Editing a minibinder against ribosomal protein bS6

The target was small ribosomal subunit protein bS6 from a Clostridiales bacterium.

Target sequence: MSTGYIIISAENAVLGFRNERKPNLSKRRYNMNKYELMYIISCDTAEEKREELIKKFSSYVEAKGGVVEGIDKIGMKKLAYPINFKNEGFYVLMNIQLNPAEVDAMAKLMNITEGIVRQLFVRKEA

Starting binder: QPIRFEIIPNDDGTLDAFLPADPRLNLPRPPVFRFYVGVDPEDINYEEYAPLIQVWLERRFRQ

Predicted structure:
Amino acid sequence: MSTGYIIISAENAVLGFRNERKPNLSKRRYNMNKYELMYIISCDTAEEKREELIKKFSSYVEAKGGVVEGIDKIGMKKLAYPINFKNEGFYVLMNIQLNPAEVDAMAKLMNITEGIVRQLFVRKEA
Amino acid sequence: QPIRFEIIPNDDGTLDAFLPADPRLNLPRPPVFRFYVGVDPEDINYEEYAPLIQVWLERRFRQ
């Protein structure tokens, strides 16, 4: 089964924009975007290590000057397809603010982190 | 309530999820969502991102 098929109601994007003059320090305060970061931790990872991974990435965001707005430990779910020969994984959703210049580096770090199966970022509209 | 979507990889290493038009949802356009995954386009196995995209869509549209 390569994809799941679900018929759902759609939700509209949030609309809004402002025409403001940037302060010279906008890089520190106004160059942050809001993201949803969702990732799967391997089912073979012990609960203690899962907590360490979650803390590792929340701390990484803060170390880069970002903000962790919330962490939702969604839990263990069966995968629609096996990844690395596993049929389940532990899903985490983090709502964060992060400089967009840091997103690629963080994604790449997560891609090489033991215990992280897959991850993705979704930019949230302000 | 399955969510149907297609994954289209982009040249910059992002993935687009295209949901089909659904007249019952009365949308002006089929929604498209872009995901940043940090993998080179030639190295990506985009089908392995379907589990993440599916859960993300379920949470967005069920709530």
């Amino acid at each position: 089964m390569s994809t799941g098929y679900i018929i759902i109601s759609a939700e509209n994007a949030v609309l809004g924009f402002r025409n403001e003059r940037k302060p010279n320090l906008s890089k520190r305060r106004y160059n942050m975007n809001k993201y949803e970061l969702m990732y799967i931790i391997s089912c073979d990872t012990a609960e203690e290590k899962r907590e360490e991974l979650i803390k590792k990435f929340s701390s990484y965001v803060e170390a880069k000057g970002g903000v962790v707005e919330g962490i939702d430990k969604i839990g263990m779910k069966k995968l629609a397809y096996p990844i690395n020969f596993k049929n389940e994984g532990f899903y985490v959703l983090m709502n964060i603010q992060l400089n967009p210049a840091e997103v690629d580096a963080m994604a790449k770090l997560m891609n090489i982190t033991e215990g992280i199966v897959r991850q993705l970022f979704v930019r949230k509209e302000a | 309530q399955p969510i149907r979507f297609e994954i289209i990889p982009n040249d910059d290493g992002t993935l687009d999820a295209f949901l089909p038009a659904d007249p019952r949802l009365n949308l002006p356009r089929p929604p498209v969502f872009r995901f940043y995954v940090g993998v080179d386009p030639e190295d990506i196995n985009y089908e392995e991102y379907a589990p993440l995209i599916q859960v993300w869509l379920e949470r967005r549209f069920r709530q």

Every structure and binding effect described here is a computed prediction, not a measurement.

The first mutant was I3G + P51V. Binder residue I3 had no lasting hold on the target, while P51, in the binder's helix, rested against the target's Y81. The pair was expected to hurt binding badly. V51 reached the target's L79, A80 and Y81, but the binder shifted and its L52 left the target's Y39. Losing a rigid proline and adding a flexible glycine may both have loosened the backbone.

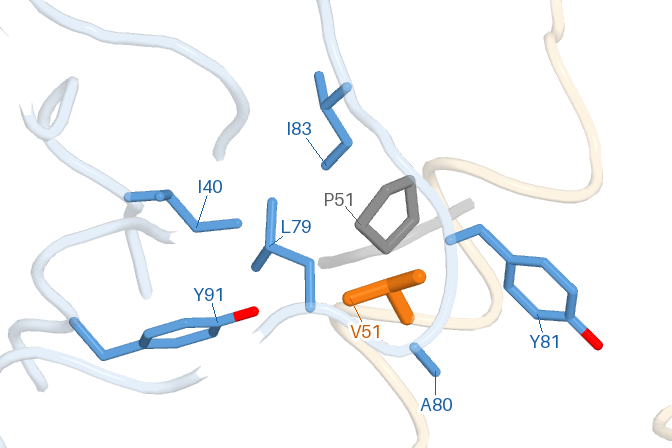
P51V near the target's L79, A80 and Y81, with the old side chain gray, the new one orange and target residues blue. Dashes in these pictures mark polar contacts in a single prediction; the text goes by what most predictions agree on, which may be fewer bonds.

In F5R + Y36L, F5 had been free of the target, whereas the strand residue Y36 lay against the target's F121 and shared a backbone hydrogen bond with it. The expected harm was large. L36 kept both contacts and added the target's V103 and D104, yet the binder moved and its E48 lost the target's I83. The contacts do not clearly explain the drop.

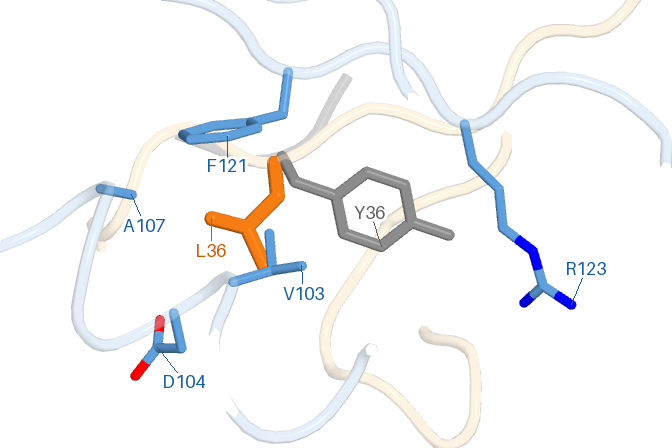
Y36L with the target's V103, D104 and F121.

Next came F5V + E48D + F61R. Of these, only E48 had engaged the target, touching I83 and forming a salt bridge with R118. Predicted binding stayed about level. The shorter D48 lost I83 but kept the bridge, suggesting that the charge mattered more than the length. In an altered pose, V5 and R61 found the target's N-terminal stretch, perhaps offsetting losses along the binder's strand.

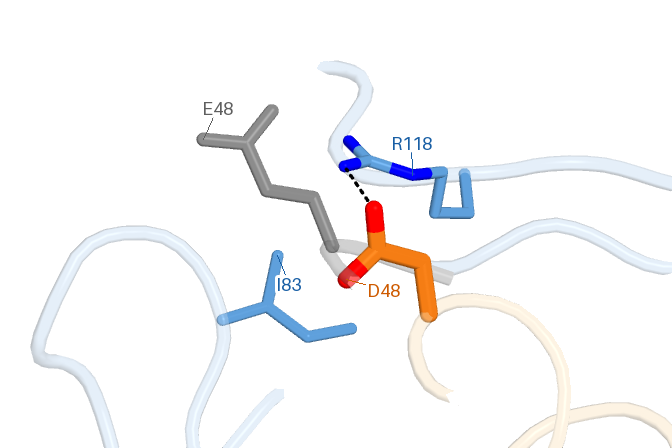
E48D beside the target's I83 and R118.

P2R + I3R changed two loop residues with no regular partner on the target. This was expected to hurt. R2 grazed the target's A10 and E11, and R3 made a backbone hydrogen bond to A10, but the binder settled differently and E48 lost the target's I83. The new contacts apparently did not pay for the rearrangement.

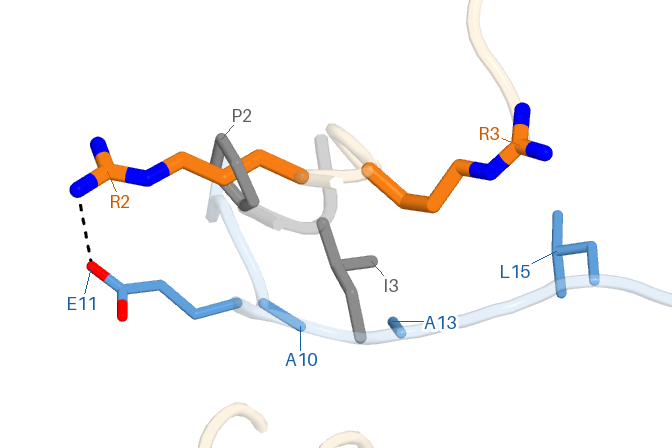
P2R and I3R near the target's A10 and E11.

L25V + Q63N also altered loop residues outside the interface. It was expected to make little difference. Neither replacement reached the target, which probably explains why, although the binder's Y36 picked up the target's V103 and D104.

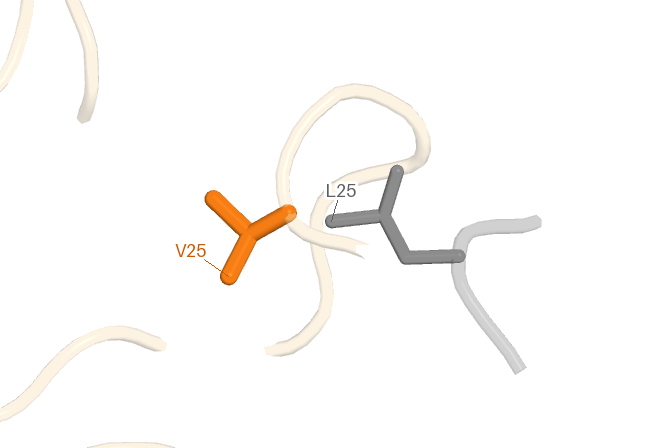
L25V, with no target residue close enough to draw.

Q1I + L25D + G38D combined two noncontacting positions with G38, whose backbone hydrogen-bonded to the target's N111. The mutant was expected to hurt severely. None of the new residues held the target, and the neighboring V37 lost the target's N111, Q119 and L120 as the binder moved. This loop may need glycine's small size and backbone freedom, though G38D was not tested alone.

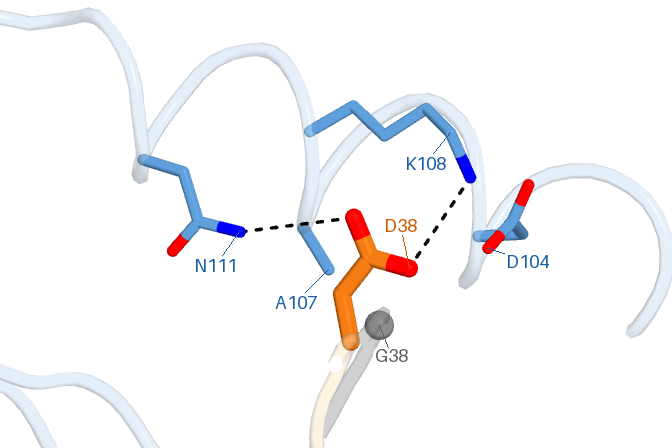
G38D near the target's A107, K108 and N111.

In V37I + E47M, V37 had made backbone hydrogen bonds to the target's N111 and Q119 and leaned on its L120, while E47 only brushed the target's Y81. These edits were expected to help, and the mutant became the running best. I37 kept valine's contacts, M47 settled against Y81, and the binder's P51 gained a backbone hydrogen bond to the target's Y91. Extra nonpolar surface at either position could account for the gain.

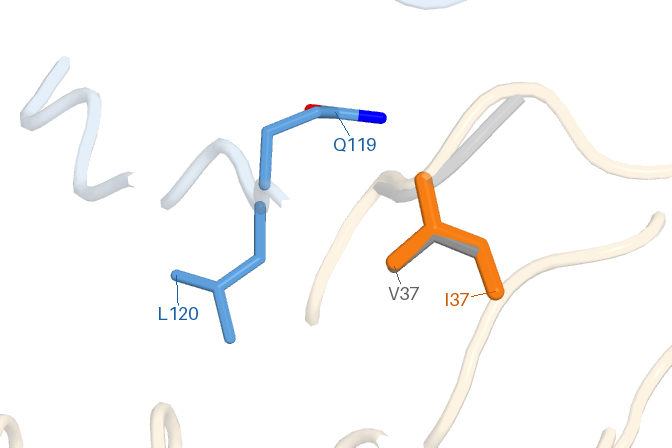
V37I with the target's Q119 and L120.

L52M + I53F followed. L52 had nestled among the target's M38, Y39, I40, Y91, R118, Q119 and L120, and I53 just skimmed L120. A large loss of binding was expected. M52 gave up Y91, F53 pressed against L120, and the displaced binder lost side-chain contact with the target's F121, I83 and L79. The longer side chains may have crowded this largely hydrophobic patch.

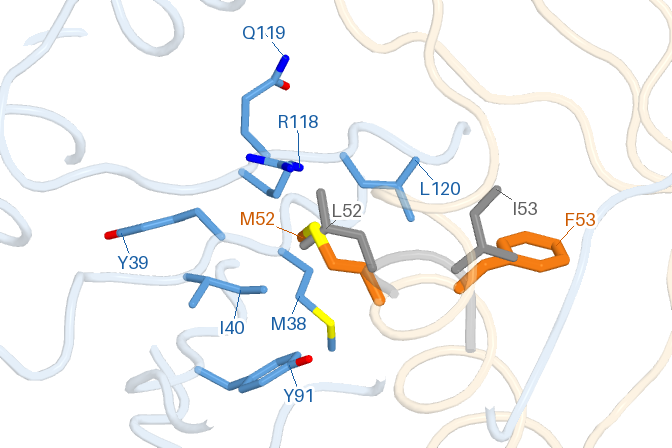
L52M and I53F among the target's M38, I40, Y91 and L120.

I37T + E48Y replaced the isoleucine lying on the target's L120 and the glutamate that touched its Y81 and I83 and paired with R118. Together they were expected to hurt greatly. T37 kept its backbone bonds but lost L120. Y48 still touched R118 in a shifted pose, but without a negative charge it made no salt bridge, a plausible cause of the drop.

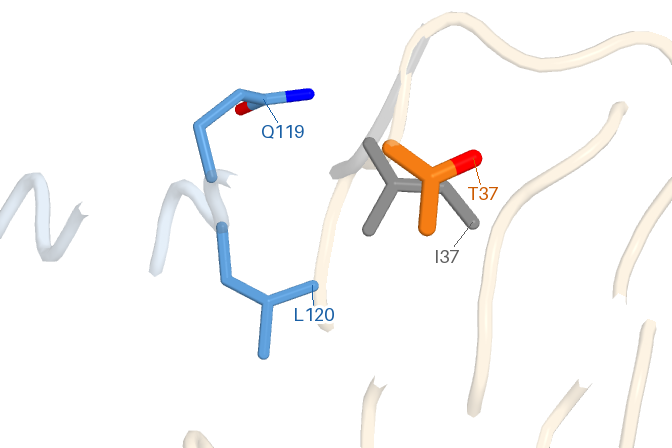
I37T beside the target's Q119 and L120.

In F35N + I37V + A50V, F35 had covered the target's L120 and V122, I37 also met L120, and A50 lightly touched the target's Y81. The expected damage was heavy. N35 lost V122, V37 lost L120, and V50 met the target's I6 as the binder moved. Y36 also lost its backbone bond to the target's F121. A small polar residue at 35 probably anchored the strand poorly on this greasy surface.

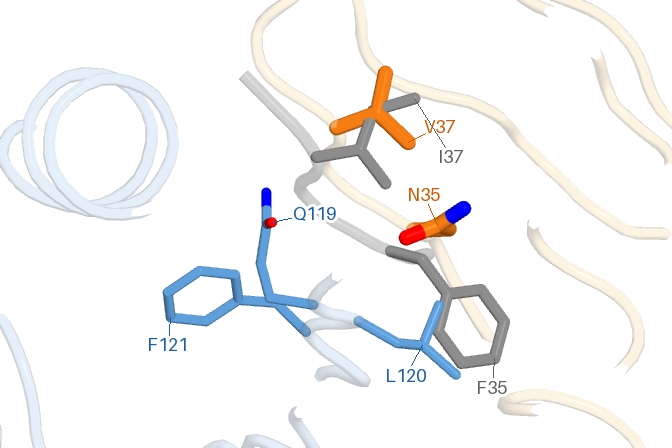
F35N and I37V near the target's Q119, L120 and F121.

F35Y + E48F changed the ring on the target's L120 and V122 along with the acid paired with its R118. This was expected to hurt sharply. No reliable binding arrangement emerged, so the new contacts are unknown. Phenylalanine cannot form the salt bridge, and tyrosine's hydroxyl may have fitted poorly too.

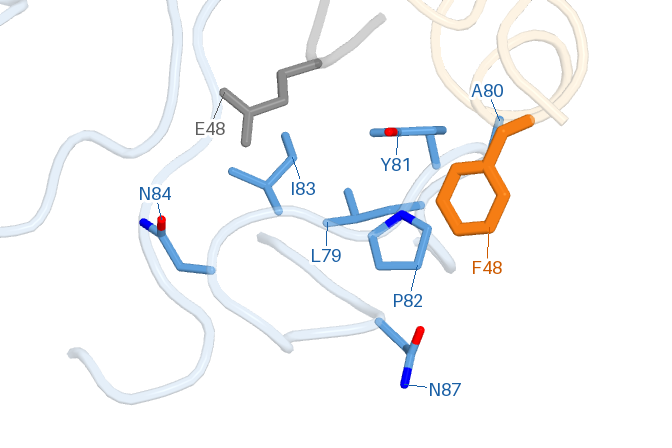
E48F placed on the earlier design's pose, near the target's Y81 and I83.

F35N + Y36R + Y49L replaced three aromatics, which had rested respectively on the target's L120 and V122, its F121, and its R118. Binding was expected to suffer greatly. The binder could not be placed with confidence. Losing so much ring surface is a likely reason, but no single edit can be blamed.

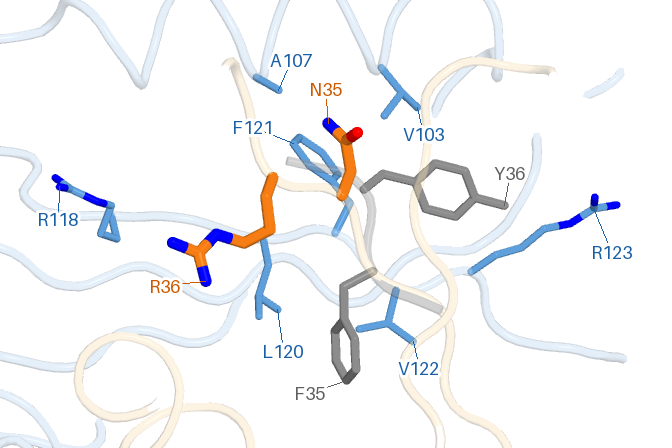
F35N and Y36R placed on the earlier design's pose, near the target's L120, F121 and V122.

I37T + M47E swapped out the side chains touching the target's L120 and Y81. The expected effect was roughly neutral. T37 kept its backbone bonds without reaching L120, E47 grazed the target's I83, and G38 lost its bond to the target's N111. Since threonine was tolerated here, E48Y looks the likelier cause of the drop in I37T + E48Y.

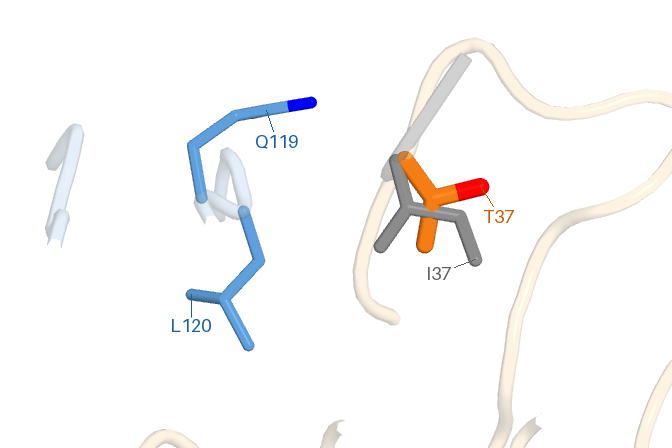
I37T next to the target's Q119 and L120.

In Y46V + M47E + L52I, Y46 had no persistent contact, M47 lay on the target's Y81, and L52 occupied the patch around its M38, I40 and L120. The trio was expected to help and became the running best. V46 stayed clear, E47 skimmed the target's I83, and I52 kept all of leucine's partners except Y39. E48 left the target's Y81 and I83 but gained a backbone hydrogen bond to R118. Isoleucine's branching may have seated the helix better.

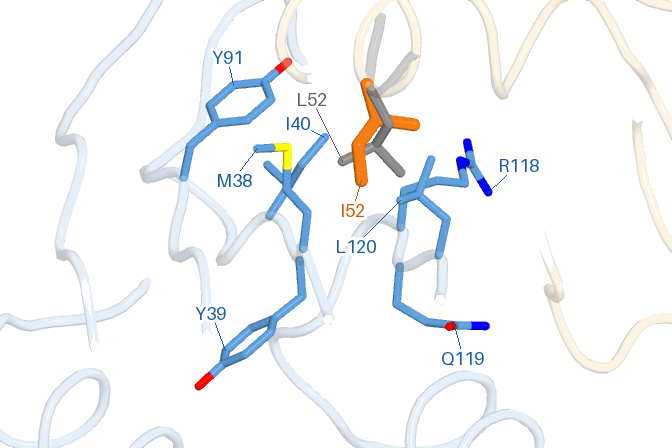
L52I among the target's M38, I40, Y91 and L120.

F5L + I7D + Y36I changed two residues away from the interface and the tyrosine on the target's F121. It was expected to hurt a great deal. L5 and D7 stayed unengaged, while I36 kept the backbone bond but traded side-chain contact with F121 for the target's V103. The binder shifted, and I37 and G38 lost the target's N111. The strand may prefer a ring at 36, or the charge at 7 may have disturbed the binder's fold.

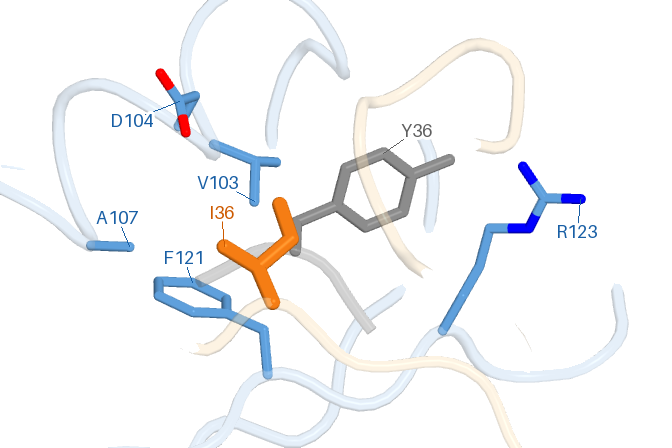
Y36I with the target's V103 and F121.

F5Y + V55E paired the noncontacting F5 with V55, which sat against the target's M38, K77 and Y91. The edits were expected to hurt. Y5 remained free, and E55 kept those neighbors and added a salt bridge to K77, but I52 traded the target's Y91 for Y39. Burying a charge beside methionine and tyrosine may have cost more than the bridge returned.

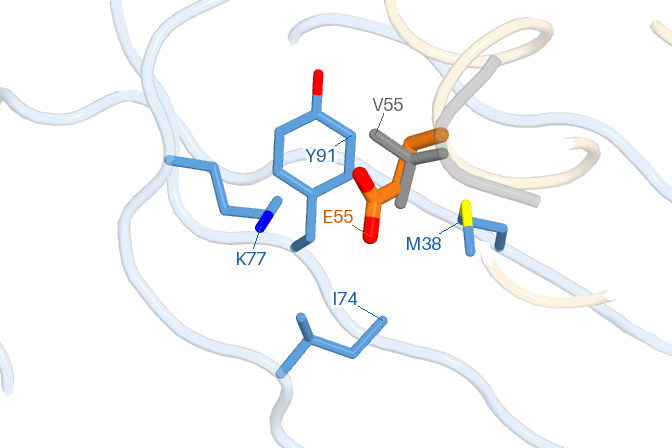
V55E beside the target's M38, K77 and Y91.

I3P + I52L altered the unengaged I3 and the isoleucine in the target's hydrophobic patch. Weaker binding was expected. P3 made no contact, and L52 regained the target's Y39, but E48 lost its backbone bond to the target's R118. That bond had appeared alongside I52, which supports a preference for isoleucine, though the proline may also have contributed.

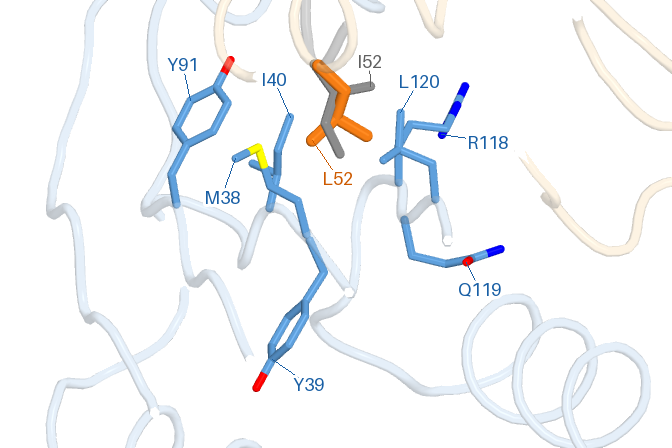
I52L among the target's M38, Y39, I40 and R118.

In P31R + I53V, P31 had been off the interface and I53 only faintly touched the target's L120. The pair was expected to help, making it the running best. R31 did not engage the target and V53 still just brushed L120, so the contacts offer no explanation. Removing a proline from a strand may have steadied the binder itself.

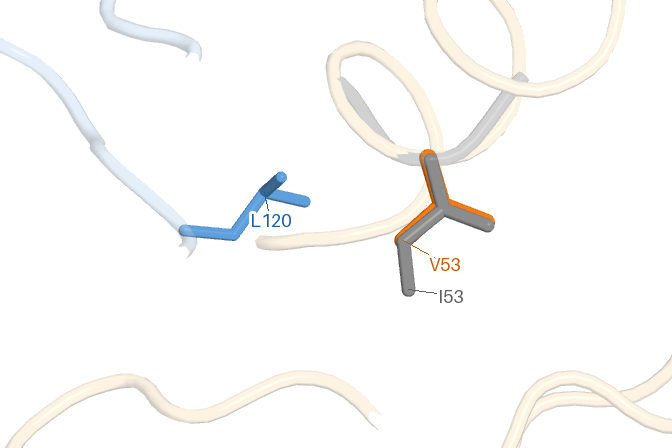
I53V near the target's L120.

G38S + Y49R replaced the glycine bonded to the target's N111 and the tyrosine against its R118. This was expected to hurt badly. There was no trustworthy pose to inspect. Serine may have crowded the loop, and arginine would have put a positive charge beside another.

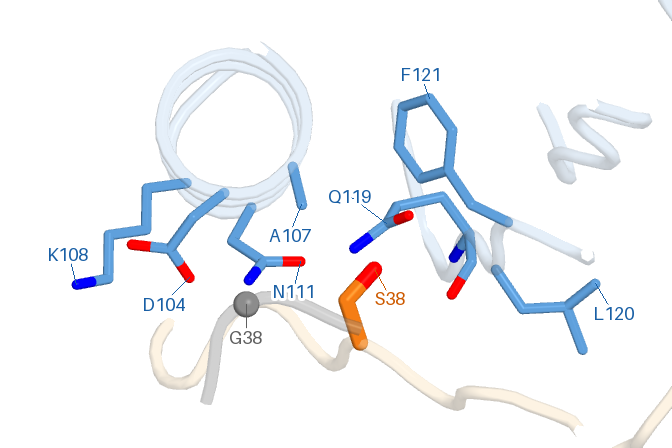
G38S placed on the earlier design's pose, near the target's A107, K108 and N111.

The best design overall was the P31R + I53V mutant. It carried P31R + V37I + Y46V + L52I + I53V relative to the start, with position 47 back at glutamate. Its interface was confidently modelled, and it was expected to bind far better than the starting binder.

Final binder: QPIRFEIIPNDDGTLDAFLPADPRLNLPRPRVFRFYIGVDPEDINVEEYAPIVQVWLERRFRQ

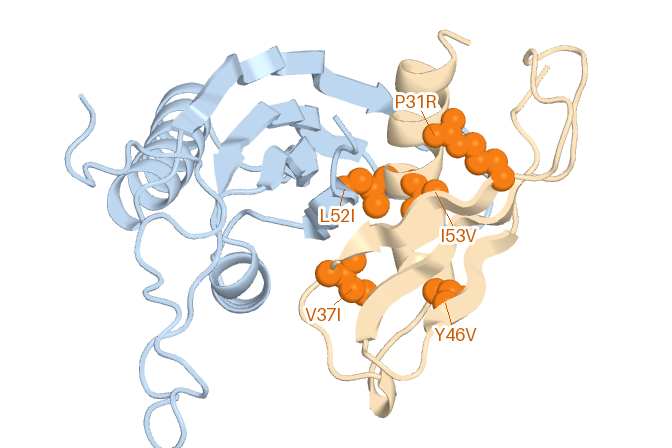
The final complex, with the target pale blue, the binder pale orange and side chains that differ from the start as orange spheres.

For this target, the predictions favor a binder strand with aromatics at 35 and 36, covering the target's L120, V122 and F121 and pairing with F121's backbone. The following loop should offer its backbone to the target's N111 and Q119, with a branched residue such as isoleucine at 37 and glycine at 38.

Along the helix, they favor an acid at 48 and tyrosine at 49 for the target's R118, proline at 51 by its L79, and compact hydrophobics at 52 and 55 for the patch around its M38 and Y91. The binder's W56, against the target's E36, M38 and V122, and R59, bridging to its D72, also carried the interface but were never varied.

The predictions disfavor aromatics at 48, added length or bulk at 52 and 53, a charge at 55, and replacing F35, Y36 or G38. Because every mutant combined edits, each of these preferences remains an inference.